User: I have a nanobody designed against the divalent-cation tolerance protein CutA. How does it sit on its target?

Target: MKYIYVYVTVLSNKDAESITEHILKGRIAACVNCFPVKSTYLWKGKIEKANEYVLLIKTIEQLFPQLERKIKKMHPYKIPCITKINVKPNDEYATWILKEIGSS

Starting nanobody: QVQLVESGGGLVQAGGSLRLSCAASGIIISGNTMAWYRQDPGKQRALVARIFIEGFTLYDDSVKGRFTISRDNAKNTVHLQMNSLKPEDTAVYYCNALSDFTTDEYWGQGTQVTVSS

Advisor: All structures and binding effects here are computed predictions, not measurements. Numbering runs sequentially along each chain, without an antibody scheme.

The binder's CDR2 covers a largely helical patch: its F52 lies against target I28, L63 and I101, while its I53, E54 and F56 reach target residues from I60 to R69. CDR3 meets target H22, K25, R27 and K70, and framework L47 rests on target G102. This design begins as the running best, against which each candidate is judged.

User: What does F52S+Y59T do to the binder?

Advisor: Binder F52 sits among target I28, L63 and I101, whereas Y59 has no lasting contact. The pair is expected to hurt badly, and no reliable binding pose emerges. Serine probably leaves the hydrophobic patch uncovered, though the two mutations cannot be separated.

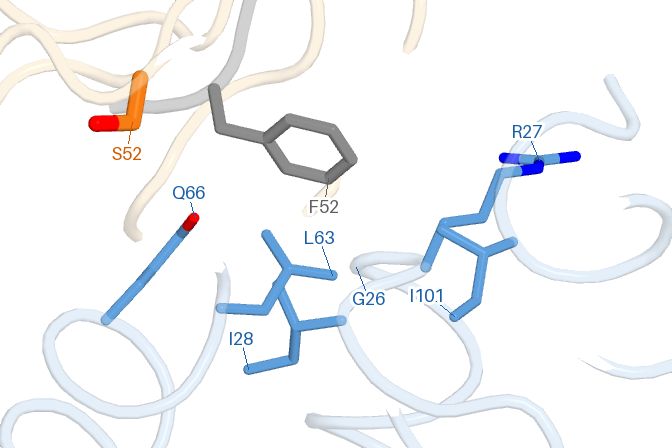
F52S near target I28, L63 and I101, with the old side chain gray, the new one orange and target residues blue. Only one of the repeated predictions is pictured each time, with dashes for its possible hydrogen bonds; the discussion ignores those that don't recur across predictions.

User: And R50F+F56L?

Advisor: Binder R50 lies near the likewise positive target R27, and F56 leans on target I60 and Q62. These mutations are expected to hurt greatly, leaving the binder's placement uncertain. Removing a possible charge repulsion apparently does not make up for whatever is lost.

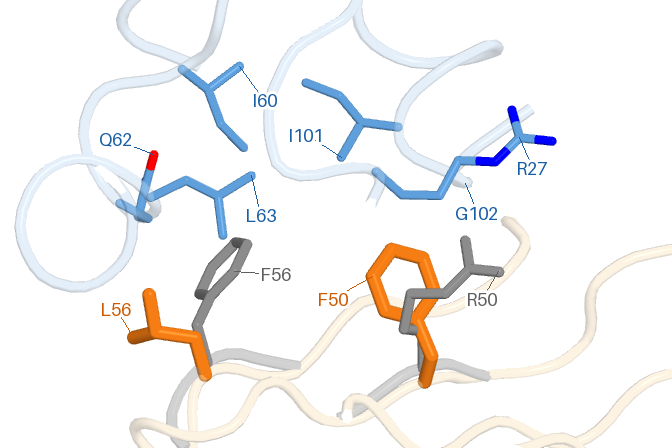
R50F+F56L laid onto the earlier design's pose, beside target R27, I60 and Q62.

User: How about F56H+Y59H?

Advisor: Again, binder F56 covers target I60 and Q62, and Y59 has no steady partner. The candidate is expected to hurt a great deal and has no dependable pose. Histidine keeps a ring, but may be too small and polar to replace phenylalanine.

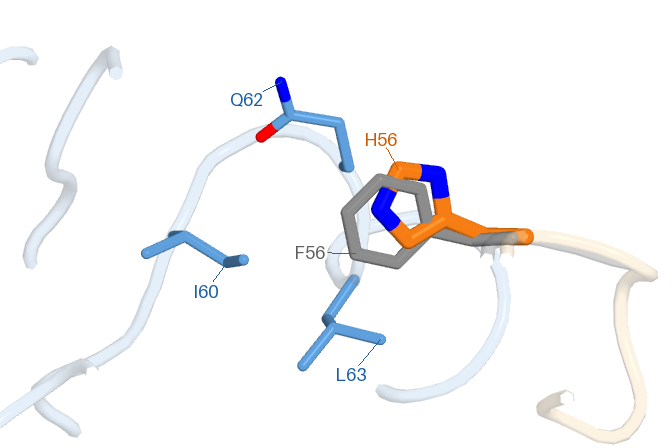
F56H laid onto the earlier design's pose, near target I60, Q62 and L63.

User: What about F56L+L98P?

Advisor: Besides F56 at target I60 and Q62, this changes binder L98, which rests against target R27. It is expected to hurt severely, with no trustworthy pose. Proline could distort CDR3, but F56L may also be responsible.

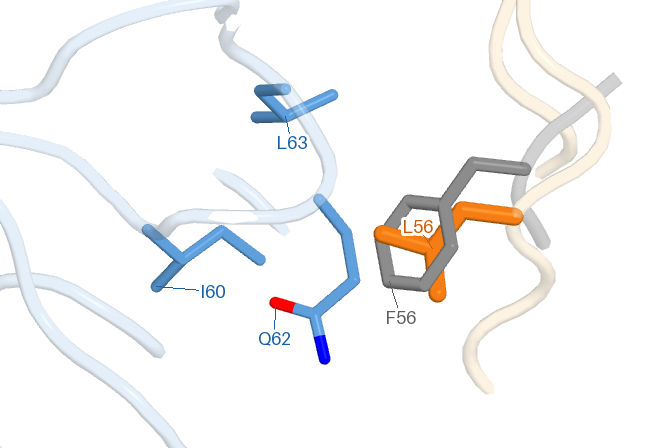
F56L beside target I60, Q62 and L63.

User: And Y59N+L98S?

Advisor: Binder Y59 makes no consistent contact, and binder L98 touches target R27. Together the mutations are expected to hurt heavily, and the complex cannot be modelled reliably. Serine may give up useful nonpolar contact with the arginine's stem, or Y59 may support the nanobody's own structure.

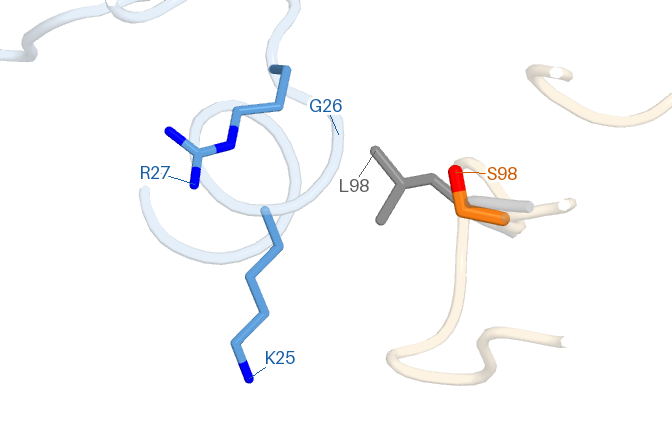
L98S near target K25, G26 and R27.

User: What happens with F52W+E54Y?

Advisor: Binder F52 contacts target I28, L63 and I101; E54 touches target P65 and Q66 and forms a salt bridge with R69. This pair is expected to help, and it becomes the running best.

W52 keeps target L63 and I101 and hydrogen-bonds to the backbone of target R27. Y54 lies on target P65 and Q66, without the salt bridge. Binder L98 also reaches target G26, while binder D100 gains a hydrogen bond to target Q66 and a salt bridge with R69. Tryptophan plausibly suits its site by combining a broad nonpolar face with a ring NH, though neither mutation can take sole credit.

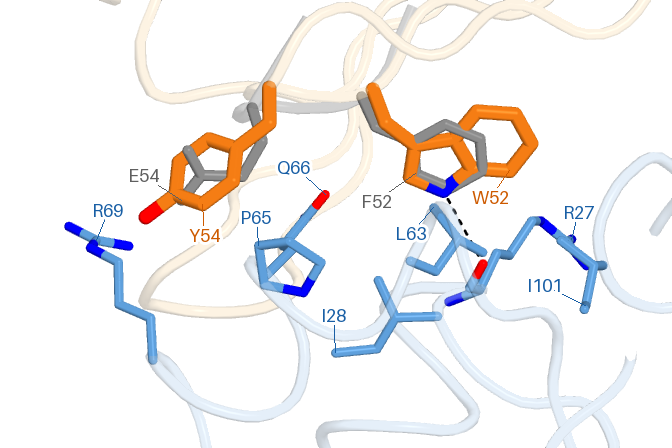
F52W+E54Y among target R27, L63, P65, Q66, R69 and I101.

User: From there, what does R50Y+Y54P do?

Advisor: Binder R50, still near target R27, now hydrogen-bonds to the backbone of target G102, and Y54 covers target P65 and Q66. The change is expected to hurt sharply, yielding no credible pose. Losing that bond or constraining CDR2 with proline could each contribute.

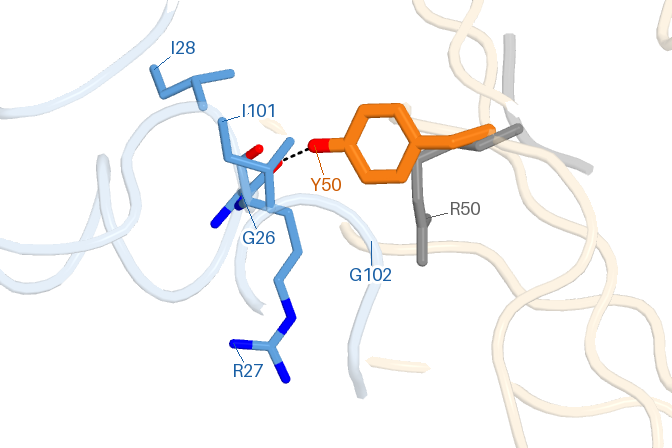
R50Y near target R27, I101 and G102.

User: And F101E alone?

Advisor: In the running best, binder F101 lies against target R69 and K73, and its backbone hydrogen-bonds to target K70. The mutation is expected to help and is carried forward. E101 keeps the backbone bond and forms a salt bridge with target K73. An acid probably suits this positive patch better than a hydrophobic ring.

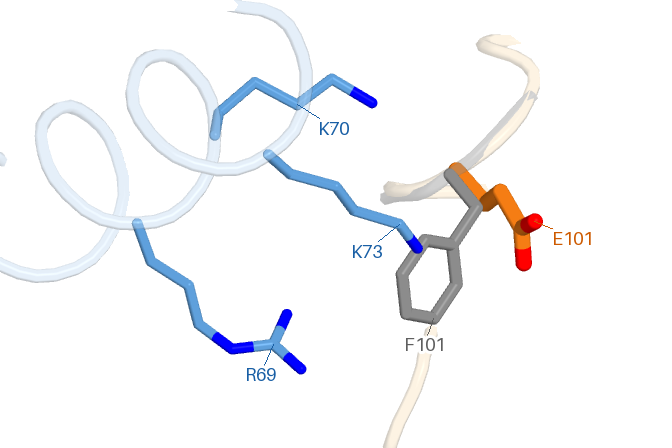
F101E beside target R69, K70 and K73.

User: What about F56S?

Advisor: Binder F56 now spans target I60, Q62 and L63. On its own, this mutation is expected to hurt greatly. S56 touches target Q62 and hydrogen-bonds to its backbone, but loses I60 and L63. Binder T57 also bonds to target Q62 through its backbone, and W52 reaches target Q66. These additions seem a poor trade for the ring's hydrophobic coverage.

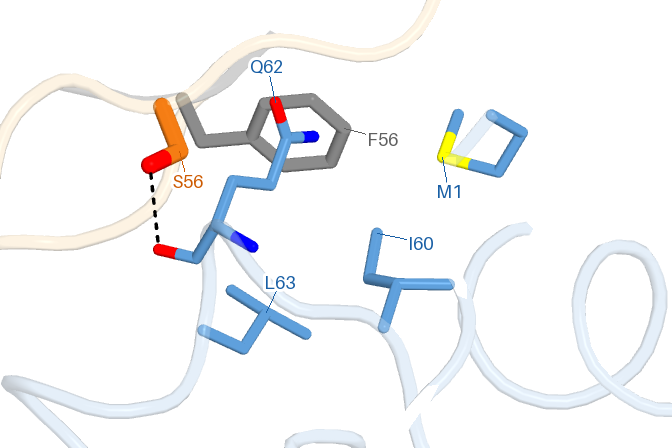
F56S near target I60, Q62 and L63.

User: And W52V?

Advisor: Binder W52 bonds to the backbone of target R27 and rests on target L63 and I101. Valine is expected to hurt badly, with no well-defined pose. Being hydrophobic is apparently not enough here: valine has neither the reach nor the side-chain hydrogen-bond donor.

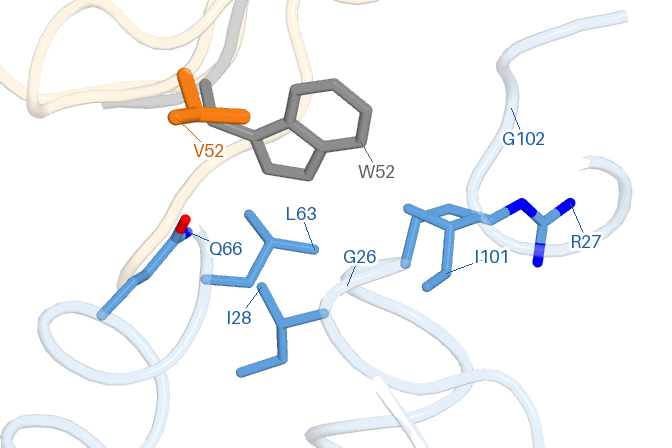
W52V among target R27, I28, L63 and I101.

User: How does F56I+L98M fare?

Advisor: Binder F56 covers target I60, Q62 and L63, and binder L98 meets target G26 and R27. The combination is expected to hurt by a wide margin. I56 retains only target Q62, and M98 shifts to target K25 and G26, although W52 gains target Q66. Uncovering target I60 and L63, as F56S does, is a likely cause.

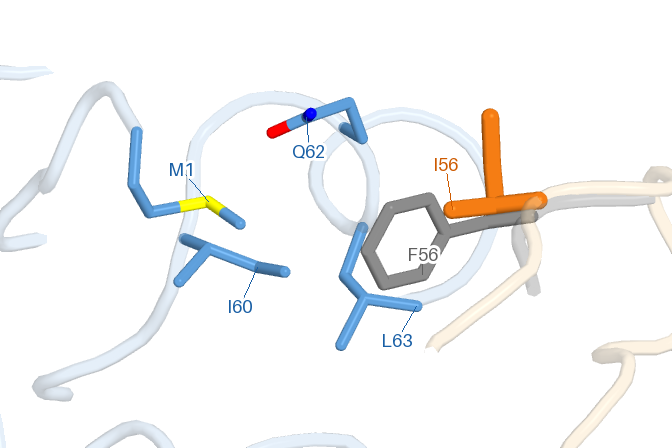
F56I beside target I60, Q62 and L63.

User: What about L98I+T103V?

Advisor: Binder L98 sits against target G26 and R27, and T103 against target H22 and K25. These mutations are expected to help, so both join the running best.

The new side chains keep the same partners. Elsewhere, target Q66 gains contact with binder W52 and a hydrogen bond to the backbone of binder I53, while losing its bond to binder D100. Valine replaces threonine's hydroxyl with a methyl, which may suit the histidine ring and lysine stem, but the contacts do not clearly explain the gain.

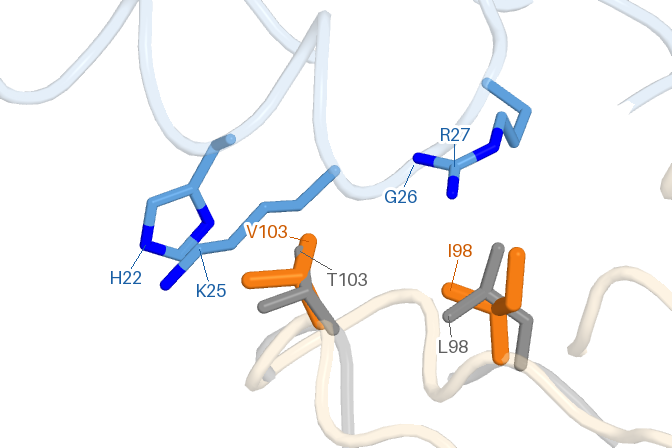
L98I+T103V near target H22, K25, G26 and R27.

User: And I53V+F56L?

Advisor: Binder I53 touches target Q66 and bonds to it through its backbone; F56 covers target I60, Q62 and L63. The pair is expected to hurt. V53 only grazes target Q66, and L56 keeps Q62 and L63 but misses I60, although binder D100 regains its bond to target Q66. Both smaller side chains probably fill the interface less well.

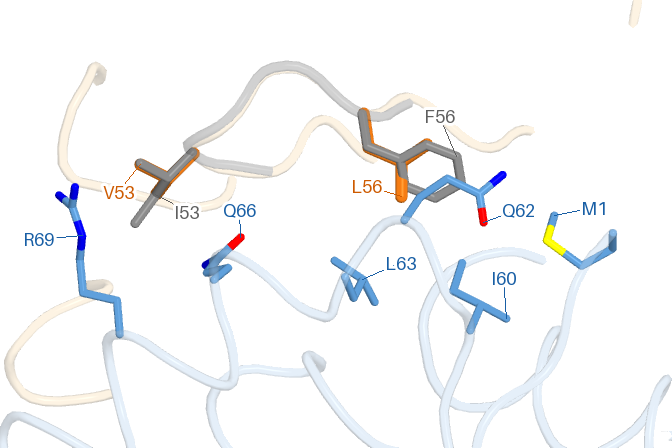
I53V+F56L beside target I60, Q62, L63 and Q66.

User: What does T33Q+Y54L do?

Advisor: Binder T33, in CDR1, just brushes target G26 and Q66. Y54 lies on target P65 and Q66 and now hydrogen-bonds to R69. The candidate is expected to make little difference, so the running best stays.

Q33 bonds to the backbone of target G26, and L54 touches target P65, Q66 and R69. Binder D100 gains salt bridges with target K70 and K73, and binder E101 shows the K73 bridge that has lapsed in the running best. However, binder I53 loses target Q66, and binder I98 loses target R27. Gains and losses may simply cancel.

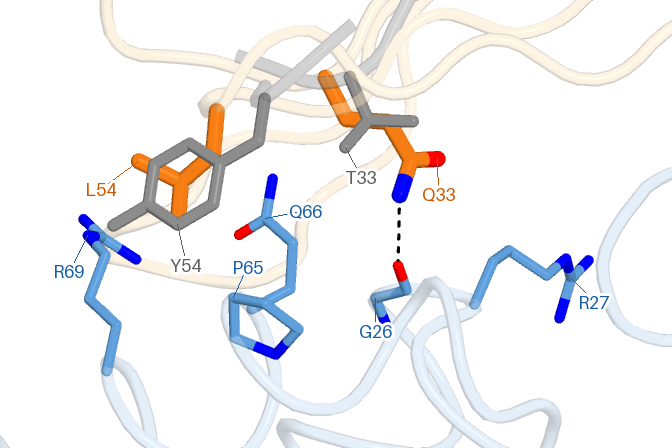
T33Q+Y54L near target G26, P65, Q66 and R69.

User: How about W52F+V103T?

Advisor: Binder W52 bonds to the backbone of target R27 and contacts L63, Q66 and I101, while V103 meets target H22 and K25. Restoring these starting residues is expected to hurt. F52 touches target I28, L63 and I101 but cannot make that bond, and T103 keeps the same partners. Binder L58 gains target I101, but binder I53 loses its bond to target Q66 and F56 loses target L63. This fits a preference for tryptophan without isolating it.

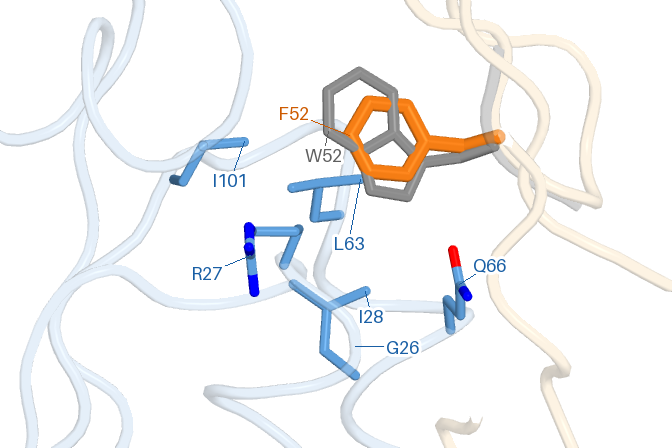
W52F among target R27, I28, L63, Q66 and I101.

User: And Y54E+V103T?

Advisor: Binder Y54 covers target P65 and Q66 and bonds to R69; V103 touches target H22 and K25. This reversal is expected to hurt as well. E54 forms a salt bridge with target R69 but loses P65, and T103 keeps its neighbours. Binder D100 bonds to target Q66, while W52 loses that residue and I98 loses target R27. Covering the proline may matter more than the charge pair, though V103T could account for both this result and the previous one.

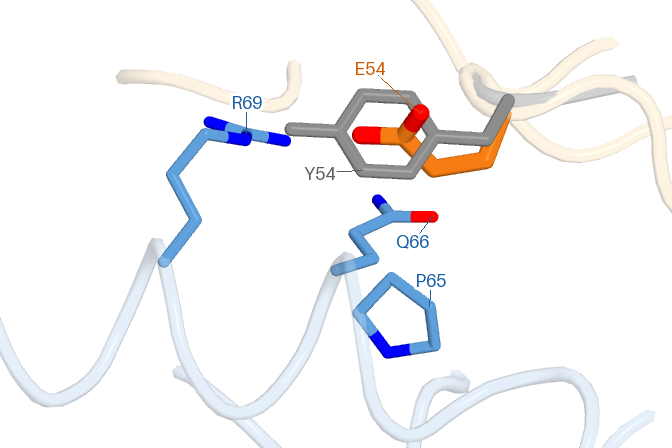
Y54E beside target P65, Q66 and R69.

User: What happens with R50E+L58W?

Advisor: Binder R50 now lies against target R27 and hydrogen-bonds to the backbone of target I101. Binder L58 touches the target's own L98. The mutations are expected to hurt severely, and no convincing pose appears. Glutamate might attract target R27, but it cannot donate a hydrogen bond to a backbone carbonyl, and tryptophan may crowd its site.

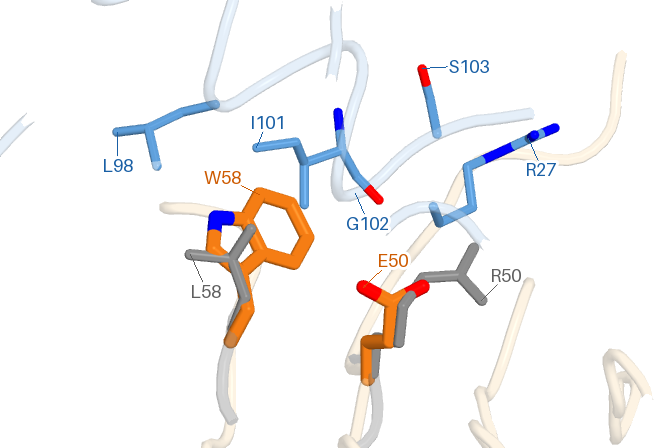
R50E+L58W laid onto the earlier design's pose, near target R27, L98 and I101.

User: And R50Y by itself?

Advisor: Binder R50 has those same contacts with target R27 and the I101 backbone. Replacing it is expected to hurt greatly. Y50 hydrogen-bonds to target R27 and touches R27 and G102, but the I101 bond disappears, as does binder I53's bond to target Q66. Arginine's long, flexible reach to the backbone seems to outweigh the nearby like charge.

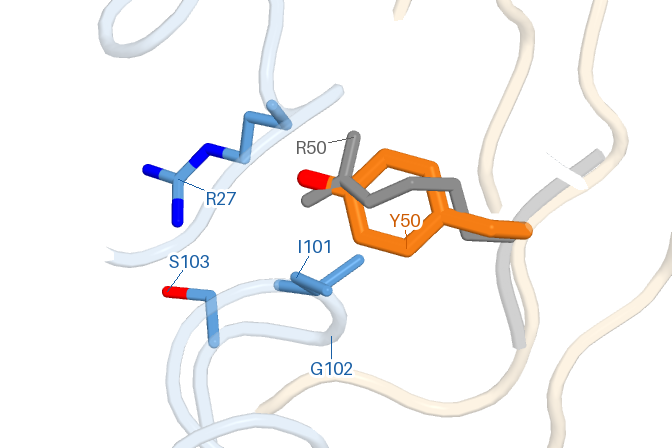
R50Y beside target R27, I101 and G102.

User: What about W52E+I53S?

Advisor: Binder W52 bonds to the backbone of target R27 and contacts L63, Q66 and I101, and I53 holds target Q66. This candidate is expected to hurt a great deal. E52 keeps only target L63, and S53 scarcely reaches target R69. Binder R50 and Y54 gain bonds to the backbones of target R27 and Q62, respectively, R50's charge clash eases, and binder D100 pairs with target K70. These probably cannot offset the lost packing and an acid on a hydrophobic patch.

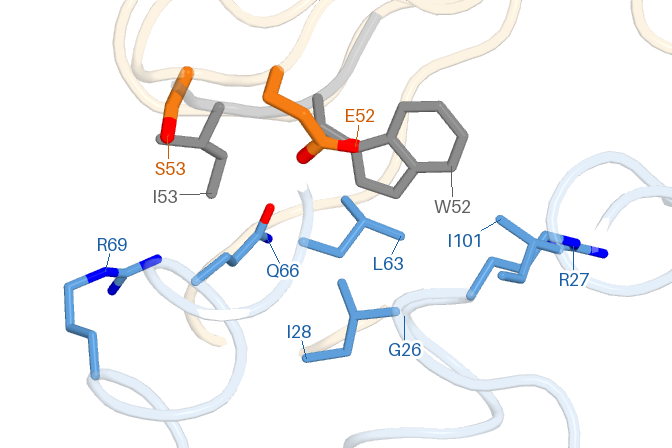
W52E+I53S among target R27, L63, Q66, R69 and I101.

User: Which design comes out best, and what does this target want?

Advisor: The best carries F52W+E54Y+L98I+F101E+T103V. It is predicted to bind far better than the start, with moderate confidence in the modelled interface.

Final nanobody: QVQLVESGGGLVQAGGSLRLSCAASGIIISGNTMAWYRQDPGKQRALVARIWIYGFTLYDDSVKGRFTISRDNAKNTVHLQMNSLKPEDTAVYYCNAISDETVDEYWGQGTQVTVSS

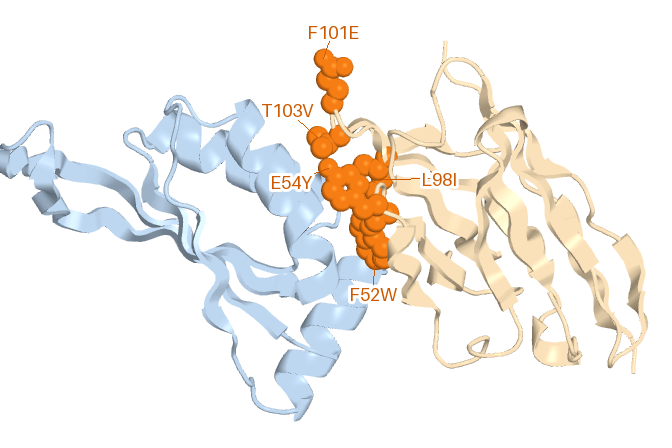
The whole final complex, with the target pale blue, the binder pale orange and side chains that differ from the start as orange spheres.

The predictions favor an interface carried by CDR2: binder W52 covering target L63 and I101 while bonding to the R27 backbone, binder F56 spanning target I60, Q62 and L63, and binder R50 reaching the target backbone around I101. Each has support from a single mutation. Evidence from paired mutations favors binder I53 against target Q66, and tyrosine or perhaps leucine at binder position 54 over target P65.

In CDR3, they favor branched nonpolar side chains, with binder I98 at target G26 and R27 and binder V103 at target H22 and K25, though their shares are unresolved. Acidic binder residues at 100 and 101 appear to suit target R69, K70 and K73, even though E101 has no steady contact in the final model.

The predictions argue against shrinking binder positions 52 or 56, trading their hydrophobic coverage for polar contacts, or replacing binder R50 merely because it sits beside another positive charge.